Fitting an antibody Fv to a VOC family protein

A surface that mixes acidic side chains, exposed backbone and small nonpolar patches poses an awkward chemical problem. Carboxylates and peptide groups are comfortable in water, so a binder that covers them has to replace the hydrogen bonds they lose while also fitting closely against the hydrocarbon next door. The target here, a VOC family protein from Pseudomonadota, presented such a surface to an antibody Fv.

The target sequence was: MRIQGIYAALAATDIAVAEEFYTKLFDRGPDDRPMENLIQWRNVAGANIQIFKDGENAGSSLCTIVVPDMADARASLQAVGLRLSGEREGSFGKIAKLNDPDGNQITLAEPPR

The starting Fv was: VH: QVQLVQSGAEVKKPGASVKVSCKASGYTFTDYFIHWVRQAPGQGLEWMGYIYPSVGSTSYHQNFKDRVTMTRDTSISTAYMELSRLRSDDTAVYYCARGLFEDSIKGPFGIWGQGTTVTVSS VL: DIVMSQSPSSLSASVGDRVTITCKSSQSLINKNTGIALLAWYQQKPGKSPKLLIYWANKLQSGVPDRFSGSGSGTDFTLTISSLQPEDFATYYCQQSRLGFTFGQGTKLEIK

Predicted complex (target, then binder):
């Protein structure tokens, strides 16, 4: 099977609300809108992400974003009104949590040195 | 102090429209969802829809989607609900309510306006 | 829509009584990621707006007396008032927010 691309998907109840949140999170608007209820970001650190309208599954999606520096990520997110929670540190490095408007959970991870 | 203050009572004839305002104060208006809920005399609470003031995105319950329009004016921190083609069974108290948590769709409704009575009679 | 059913529709009680009101949902209200039940309880007095009492099934809203408590599992929920006070006579509503927003039909609590 030849693969031309892969998109990881997050479910949302409201595409316009989700677009605002993920534009802040990714520091740019979506790259494509293939249809009314679907928005896409390509090459977010080598990954493709899409948000699609699915009220039944919204709030159950998971995503991990790897960052080089948690303090820098926290400051950048605070500047756009996003606040991290559940910050923890250990041998695994640092982790924090961020929920989108539907309660989909985004984990930020800073690897150990 | 966080407040939602609604416009005054309205009396309308069948077929008319009504527009209820909800002025927010004491918090950042664009950070919270505003919901509209109505209550007919002697009846329970009925969710009508929400607006997210930051982008103006709306979602309406199926029973109202053809007749309701929710809008906002962020410059005066005010949300609006307009219900068209009024019927006598639209007689109710109409509430605006703010979500408890900022930027969360899922409620619950932590702050309520005082309600606006709309009477529809021939 | 997720259907919310309250029981009883009304009840009479005396000051000092322990009162229990139940709410049942047609589907689970659990968010699978957090384990939180997306259920709230409201109090409404005649001519007044609803007031949030309990959220996430068992969390007491700020400023609400601790004689109010909530409990329950994914479909079956309970509001308890441990010792009724004169100001507690009101109508009580449960509300789900897992899929859209639905209120129970209400439970009217009256003085005996």
């Amino acid at each position: 099977m030849r693969i031309q691309g892969i998109y990881a998907a997050l479910a949302a109840t409201d595409i316009a609300v989700a677009e605002e949140f993920y534009t802040k999170l990714f520091d740019r608007g979506p790259d494509d809108r293939p249809m009314e209820n679907l928005i896409q970001w390509r090459n977010v650190a080598g990954a493709n992400i899409q948000i699609f309208k699915d009220g039944e599954n919204a709030g159950s999606s998971l995503c991990t974003i790897v960052v080089p520096d948690m303090a820098d990520a926290r400051a950048s997110l605070q500047a756009v009104g996003l606040r991290l929670s559940g910050e923890r540190e250990g041998s695994f490095g640092k982790i924090a949590k961020l929920n989108d408007p539907d309660g989909n959970q985004i984990t930020l991870a800073e690897p150990p040195r | 102090q966080v407040q939602l203050v609604q416009s005054g009572a309205e009396v309308k004839k069948p077929g008319a429209s009504v527009k209820v305002s909800c002025k927010a104060s004491g918090y950042t208006f664009t950070d919270y969802f505003i919901h509209w809920v109505r209550q007919a005399p002697g009846q329970g609470l009925e969710w009508m829809g929400y607006i997210y003031p930051s982008v103006g995105s709306t979602s309406y319950h199926q029973n109202f989607k053809d007749r309701v329009t929710m809008t906002r004016d962020t410059s005066i921190s005010t949300a609006y609900m307009e219900l068209s083609r009024l019927r006598s069974d639209d007689t109710a108290v109409y509430y605006c309510a703010r979500g408890l948590f900022e930027d969360s769709i899922k409620g619950p409704f932590g702050i309520w306006g005082q309600g606006t009575t709309v009477t529809v009679s021939s | 829509d997720i259907v919310m059913s309250q029981s009883p529709s009304s009840l009479s009680a005396s000051v000092g009584d322990r009162v229990t009101i139940t709410c049942k949902s047609s589907q689970s209200l659990i968010n699978k990621n957090t384990g939180i039940a997306l259920l709230a309880w409201y109090q409404q007095k005649p001519g007044k707006s609803p007031k949030l009492l309990i959220y996430w099934a068992n969390k007491l809203q700020s400023g609400v007396p601790d004689r109010f408590s909530g409990s329950g599992s994914g479909t079956d929920f309970t509001l308890t008032i441990s010792s009724l006070q004169p100001e507690d006579f009101a109508t009580y509503y449960c509300q789900q927010s897992r899929l859209g927003f639905t209120f129970g039909q209400g439970t009217k609590l009256e003085i005996k």

All structures and outcomes described here were computed, by predicting each complex and evaluating its interface, and none was measured. Antibody residues carry the prefix H: for the heavy chain or L: for the light chain, and residues without a prefix belong to the target. Numbering runs sequentially along each chain and follows no antibody scheme.

In the starting model, CDR-H2 met the target's Asp14 and Glu20 with hydroxyl groups, while H:Phe33 and H:Tyr52 rested against Val17. CDR-H3 reached Pro101, and the light chain lay along the stretch from Gly55 to Leu62, where L:Arg98 formed a salt bridge with Glu56. Each candidate was made from, and compared with, the best design up to that point, called the parent sequence.

The L:N33Y candidate looked, in the model, like a far worse binder than the parent sequence. In CDR-L1, L:Asn33 had hydrogen-bonded to the backbone of Gly59 and nestled against Ser60 and Leu62. With tyrosine there, no reliable binding arrangement was predicted. A short amide suits a close approach to backbone, and a bulky ring probably could neither fit the space nor reproduce the bond. The asparagine stayed.

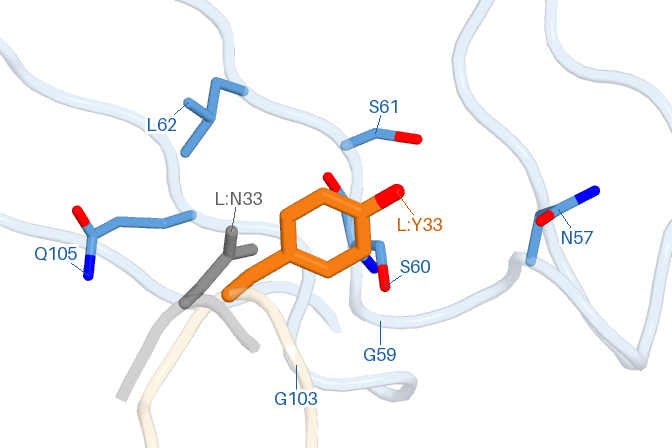
L:N33Y is laid onto the parent's pose near Gly59, Ser60 and Leu62, with the old side chain in gray, the new one in orange and target residues in blue. The close-ups each come from a single predicted structure, whose polar contacts are dashed; the discussion ignores those that don't recur across predictions.

For L:L99R against the parent sequence, the advantage in predicted binding went to the parent by a wide margin. L:Leu99, in CDR-L3, had lain against Gly55 and Glu56, whereas the arginine candidate could not be placed with confidence. Arginine beside a glutamate can look attractive, but Glu56 already had L:Arg98 as a partner. Another positive charge may have added little while sacrificing the leucine's packing.

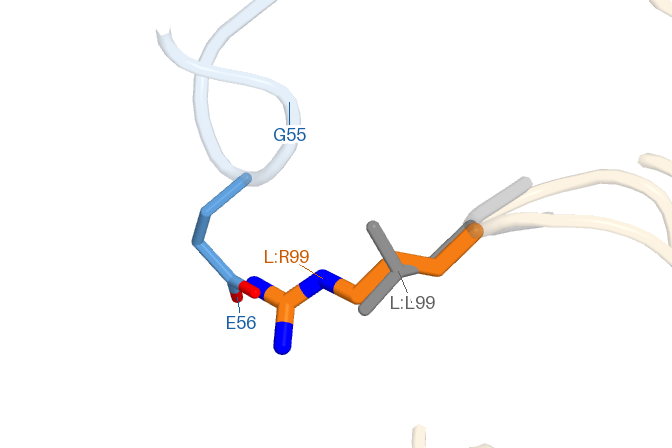
L:L99R is laid onto the parent's pose beside Gly55 and Glu56.

The model suggested that L:N31L left affinity for the target higher than before. L:Asn31, in CDR-L1, had hydrogen-bonded to the backbone of Gly59, and leucine packed against that glycine instead. Nearby, L:Asn33 gained a hydrogen bond to the backbone of Gly103. Glycine exposes a flat piece of main chain that a nonpolar group can cover, so the benefit may have come from this packing, the neighbor's new bond, or both. L:Leu31 was carried forward into the parent sequence.

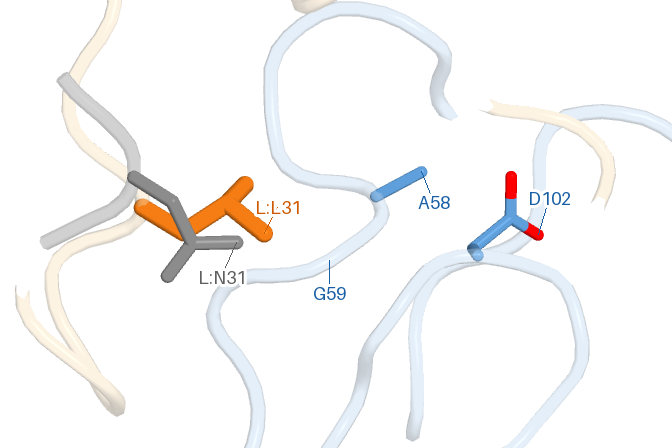
L:N31L is shown with Ala58, Gly59 and Asp102.

Per the model, H:F33W probably impaired recognition of the target severely. H:Phe33, in CDR-H1, had packed against Val17 on a target helix, and tryptophan left the complex without a dependable pose. Both side chains are aromatic, but the larger indole may have been too much for a spot shared with H:Tyr52. The change was dropped.

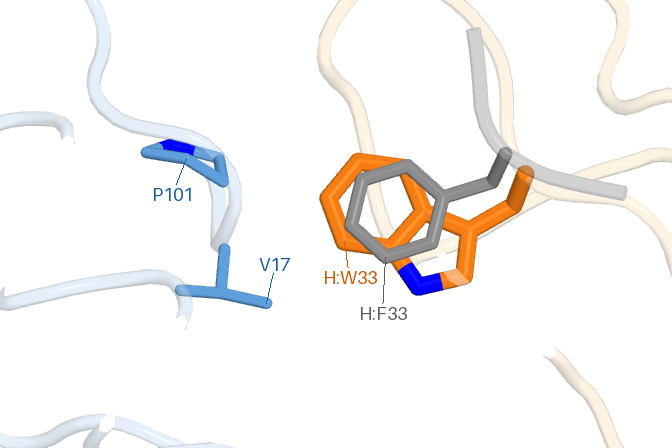
H:F33W is shown with Val17 and Pro101.

The H:Y50F candidate was predicted to be a much poorer binder than the parent sequence. H:Tyr50, in CDR-H2, had made a hydrogen bond to Asp14, and with phenylalanine the model settled on no convincing complex. Because this change removed only the hydroxyl, it pointed fairly directly to the value of that bond. A carboxylate is costly to cover without a donor to satisfy it. The tyrosine was retained.

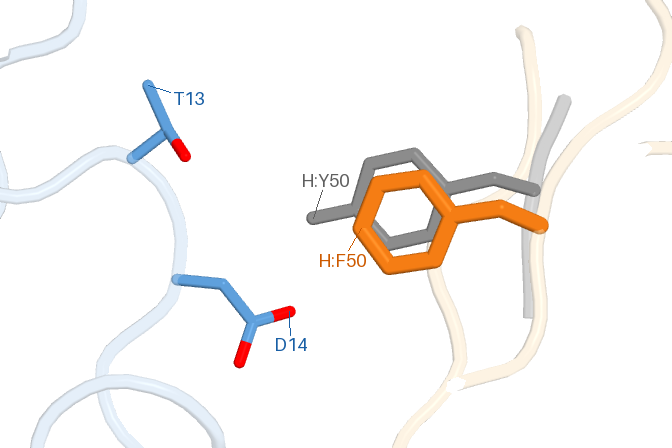
H:Y50F is shown with Thr13 and Asp14.

Between L:L31I and the parent sequence, computed binding favored the parent. The recently introduced leucine had covered Gly59, while its isomer gave no trustworthy pose. Isoleucine is similarly hydrophobic but branches closer to the backbone, which alters both its reach and the loop conformations it tolerates. Side-chain shape therefore seemed to matter here, and L:Leu31 stayed.

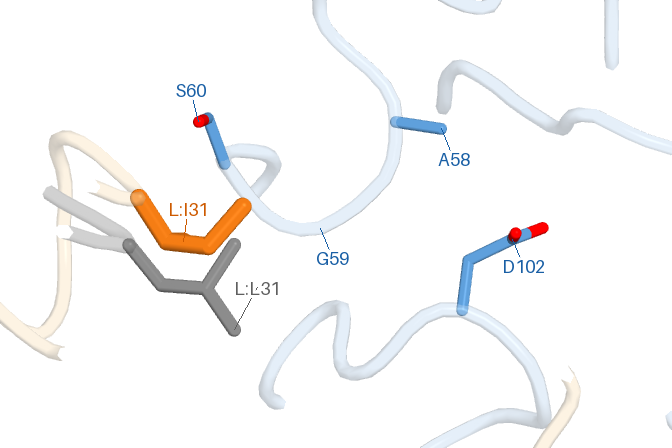
L:L31I is shown with Ala58, Gly59, Ser60 and Asp102.

The model indicated that H:S54D left affinity far lower than before. H:Ser54, in CDR-H2, had hydrogen-bonded to Glu20, and the aspartate candidate's position on the target was uncertain. Ionized aspartate cannot donate a hydrogen bond from its side chain, so the change likely replaced an attraction with repulsion between like charges. It was not kept.

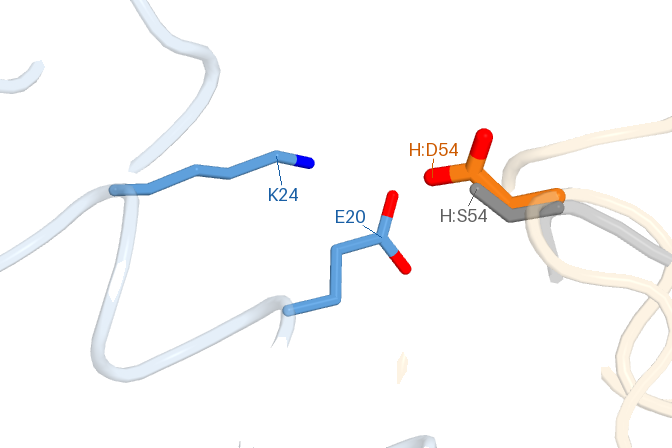
H:S54D is shown with Glu20 and Lys24.

According to the prediction, H:S57D probably did great harm to recognition of the target. H:Ser57, further along CDR-H2, had joined H:Tyr50 in hydrogen-bonding to Asp14. No credible pose emerged with aspartate. As at H:Ser54, a donor had been exchanged for a negative charge facing an acid, although this candidate alone could not separate the lost bond from the added repulsion. The parent sequence stood.

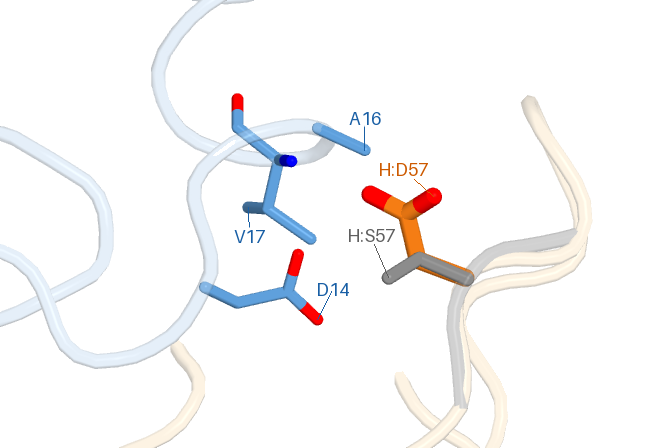
H:S57D is laid onto the parent's pose near Asp14, Ala16 and Val17.

The H:I105R candidate came out of the calculation looking like a far weaker binder than the parent sequence. In CDR-H3, H:Ile105 had packed against Val17 and Pro101, and its backbone had hydrogen-bonded to the backbone of that proline. The arginine version could not be positioned reliably. A long, charged side chain was presumably a poor match for this nonpolar spot and may have disturbed the backbone bond as well. Isoleucine remained.

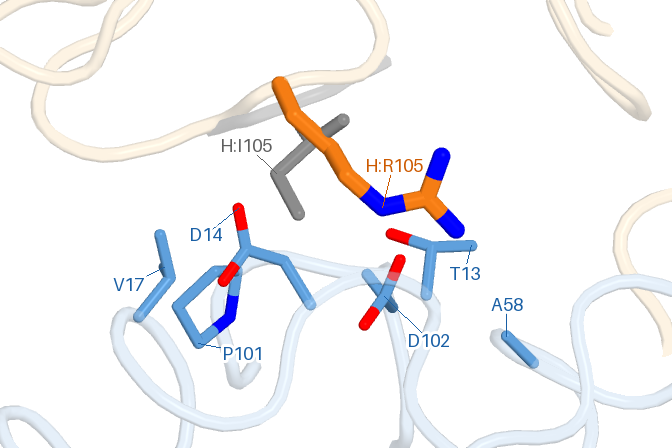
H:I105R is laid onto the parent's pose among Asp14, Val17, Pro101 and Asp102.

When H:F33L was set against the parent sequence, predicted binding strongly favored the parent. The ring of H:Phe33 had rested on Val17, and leucine yielded no well-defined complex despite being nonpolar too. Since the larger tryptophan had also fared badly, the likeliest reading was that this CDR-H1 position depended on the particular size and flat shape of phenylalanine, which was kept.

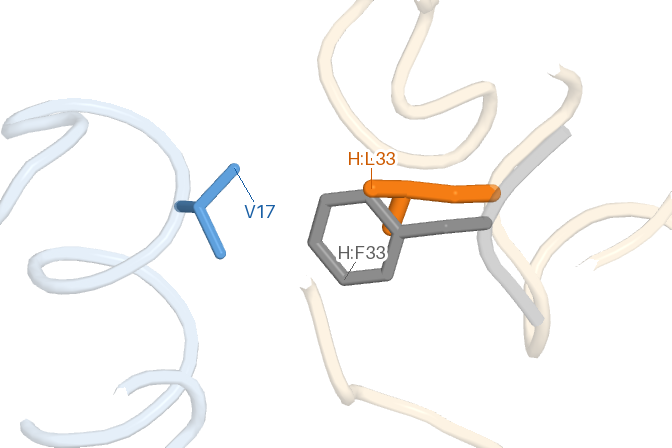
H:F33L is shown with Val17.

The calculation suggested that H:S57L left affinity much lower than before. Leucine removed the CDR-H2 hydroxyl that had bonded to Asp14, and the binding arrangement again became uncertain. Unlike aspartate, leucine brought no charge, so repulsion could not account for both results. What the two changes shared was extra bulk and the loss of a donor, which argued for the small, polar serine that stayed in place.

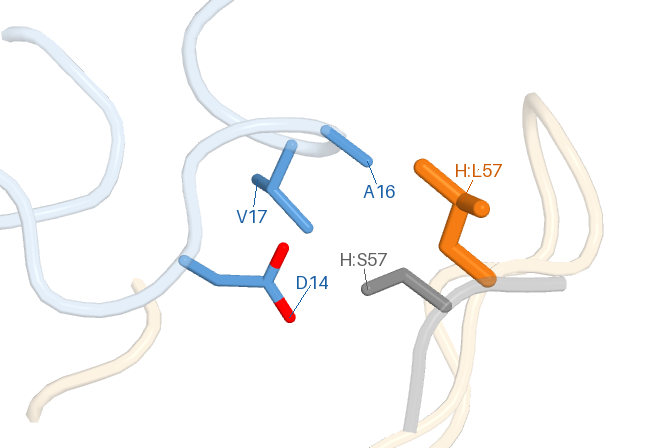
H:S57L is shown with Asp14, Ala16 and Val17.

Per the model, H:K106R probably left recognition of the target intact, with no clear gain or loss. H:Lys106, in CDR-H3, had packed against Asp102, whereas arginine hydrogen-bonded to the backbones of Ala58 and Asp102. The contacts alone did not explain why the new bonds brought no benefit, though they may merely have repaid the cost of shedding water. The parent sequence kept its lysine.

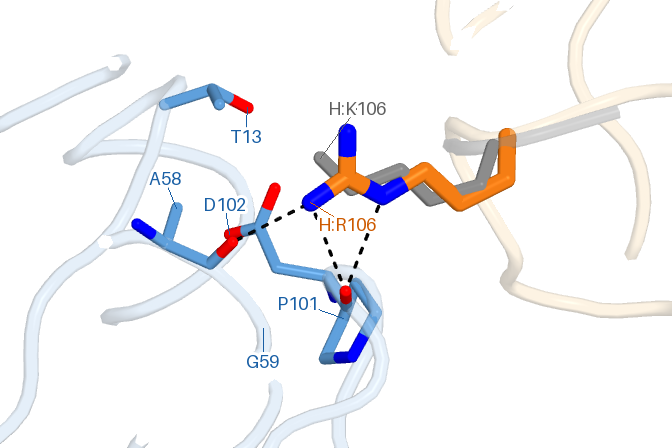
H:K106R is shown with Ala58, Gly59, Pro101 and Asp102.

The H:S104Y candidate looked like a better binder than the parent sequence in the prediction. H:Ser104, in CDR-H3, had only grazed Pro101, but tyrosine lay against both Pro101 and Asp102. Elsewhere, L:Leu99 lost its packing on Glu56. Aromatic rings pair well with proline, and the broader coverage of this target loop apparently outweighed that loss. H:Tyr104 joined L:Leu31 in the parent sequence.

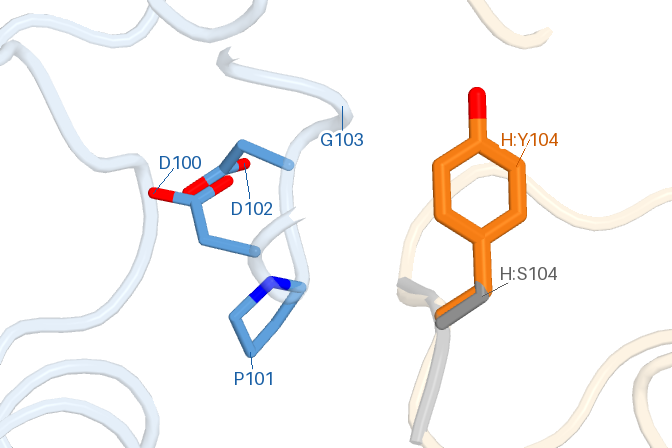
H:S104Y is shown with Asp100, Pro101, Asp102 and Gly103.

For H:D103Y against the updated parent sequence, the advantage in computed binding went to the candidate. H:Asp103, also in CDR-H3, had made only marginal contact with Pro101. Tyrosine packed against Phe21, Leu82 and Pro101 and hydrogen-bonded to the backbone of Asn99. In addition, H:Val55 picked up packing on Ala16, and L:Leu99 regained its contact with Glu56. The ring probably suited this hydrophobic patch better than a carboxylate had, while still offering a polar group to the backbone at its edge. This change was carried forward too.

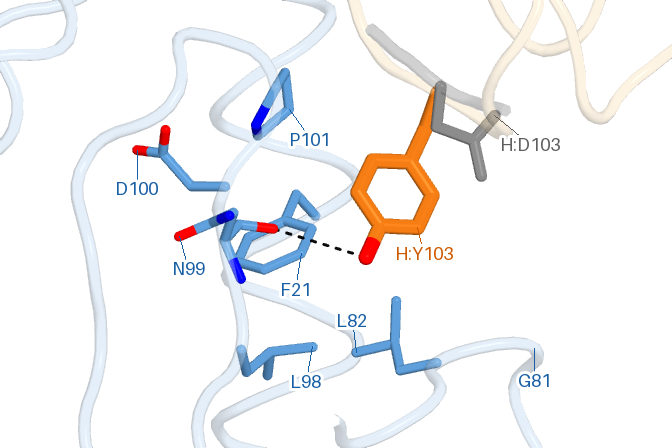
H:D103Y is shown with Phe21, Leu82, Asn99 and Pro101.

The model suggested that H:I105Y left affinity far below that of the parent sequence. H:Ile105 had held Pro101 through both packing and a backbone-to-backbone hydrogen bond, and with tyrosine no secure pose was found. The residue that had helped at the two preceding CDR-H3 positions thus did not help here. Together with the arginine result, this implied that the loop ran too close to the target at this point to accept a larger side chain. The change was discarded.

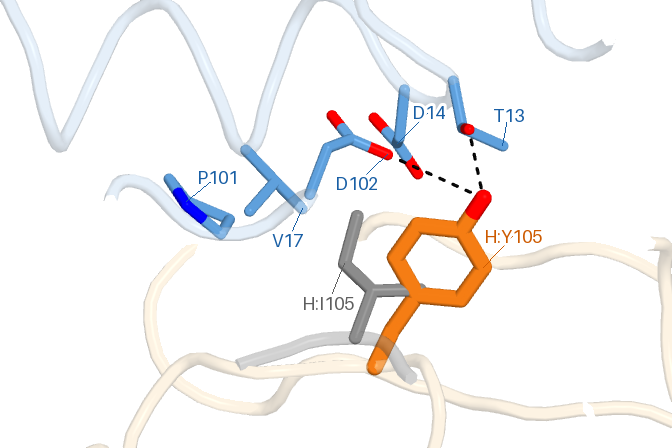
H:I105Y is shown with Asp14, Val17, Pro101 and Asp102.

The best design overall carried L:N31L/H:S104Y/H:D103Y. It was predicted to bind far better than the starting Fv, and its interface was modelled with confidence. In that complex H:Glu102 also formed a salt bridge with Arg83, H:Lys106 hydrogen-bonded to the backbone of Ala58, and L:Asn33 bonded to the backbones of Gly59, Ser61 and Gly103.

Its sequence was: VH: QVQLVQSGAEVKKPGASVKVSCKASGYTFTDYFIHWVRQAPGQGLEWMGYIYPSVGSTSYHQNFKDRVTMTRDTSISTAYMELSRLRSDDTAVYYCARGLFEYYIKGPFGIWGQGTTVTVSS VL: DIVMSQSPSSLSASVGDRVTITCKSSQSLILKNTGIALLAWYQQKPGKSPKLLIYWANKLQSGVPDRFSGSGSGTDFTLTISSLQPEDFATYYCQQSRLGFTFGQGTKLEIK

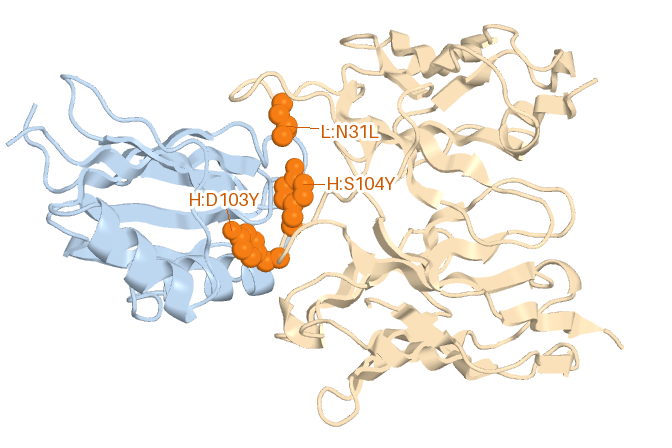
The whole final complex is shown with the target in pale blue, the Fv in pale orange and the side chains that differ from the start as orange spheres.

Taken together, the predictions favored a binder that met the target's Asp14 and Glu20 with hydroxyl donors, supplied by H:Tyr50, H:Tyr52, H:Ser54 and H:Ser57, and covered Val17 with the ring of H:Phe33. Around Pro101 they favored the compact H:Ile105 with its backbone bond, alongside aromatic side chains where smaller ones had scarcely reached the target: H:Tyr104 over the loop and H:Tyr103 against Phe21 and Leu82. On the light chain they favored leucine at L:31 over Gly59, a small amide at L:33 to bond with exposed backbone, and L:Leu99 beside the salt bridge from L:Arg98 to Glu56. Lysine and arginine served about equally at H:106. The changes to avoid, by these predictions, were acids facing Asp14 or Glu20, loss of the CDR-H2 donors, larger side chains at L:33 or H:105, arginine at L:99, and even seemingly conservative swaps at H:Phe33 or L:Leu31.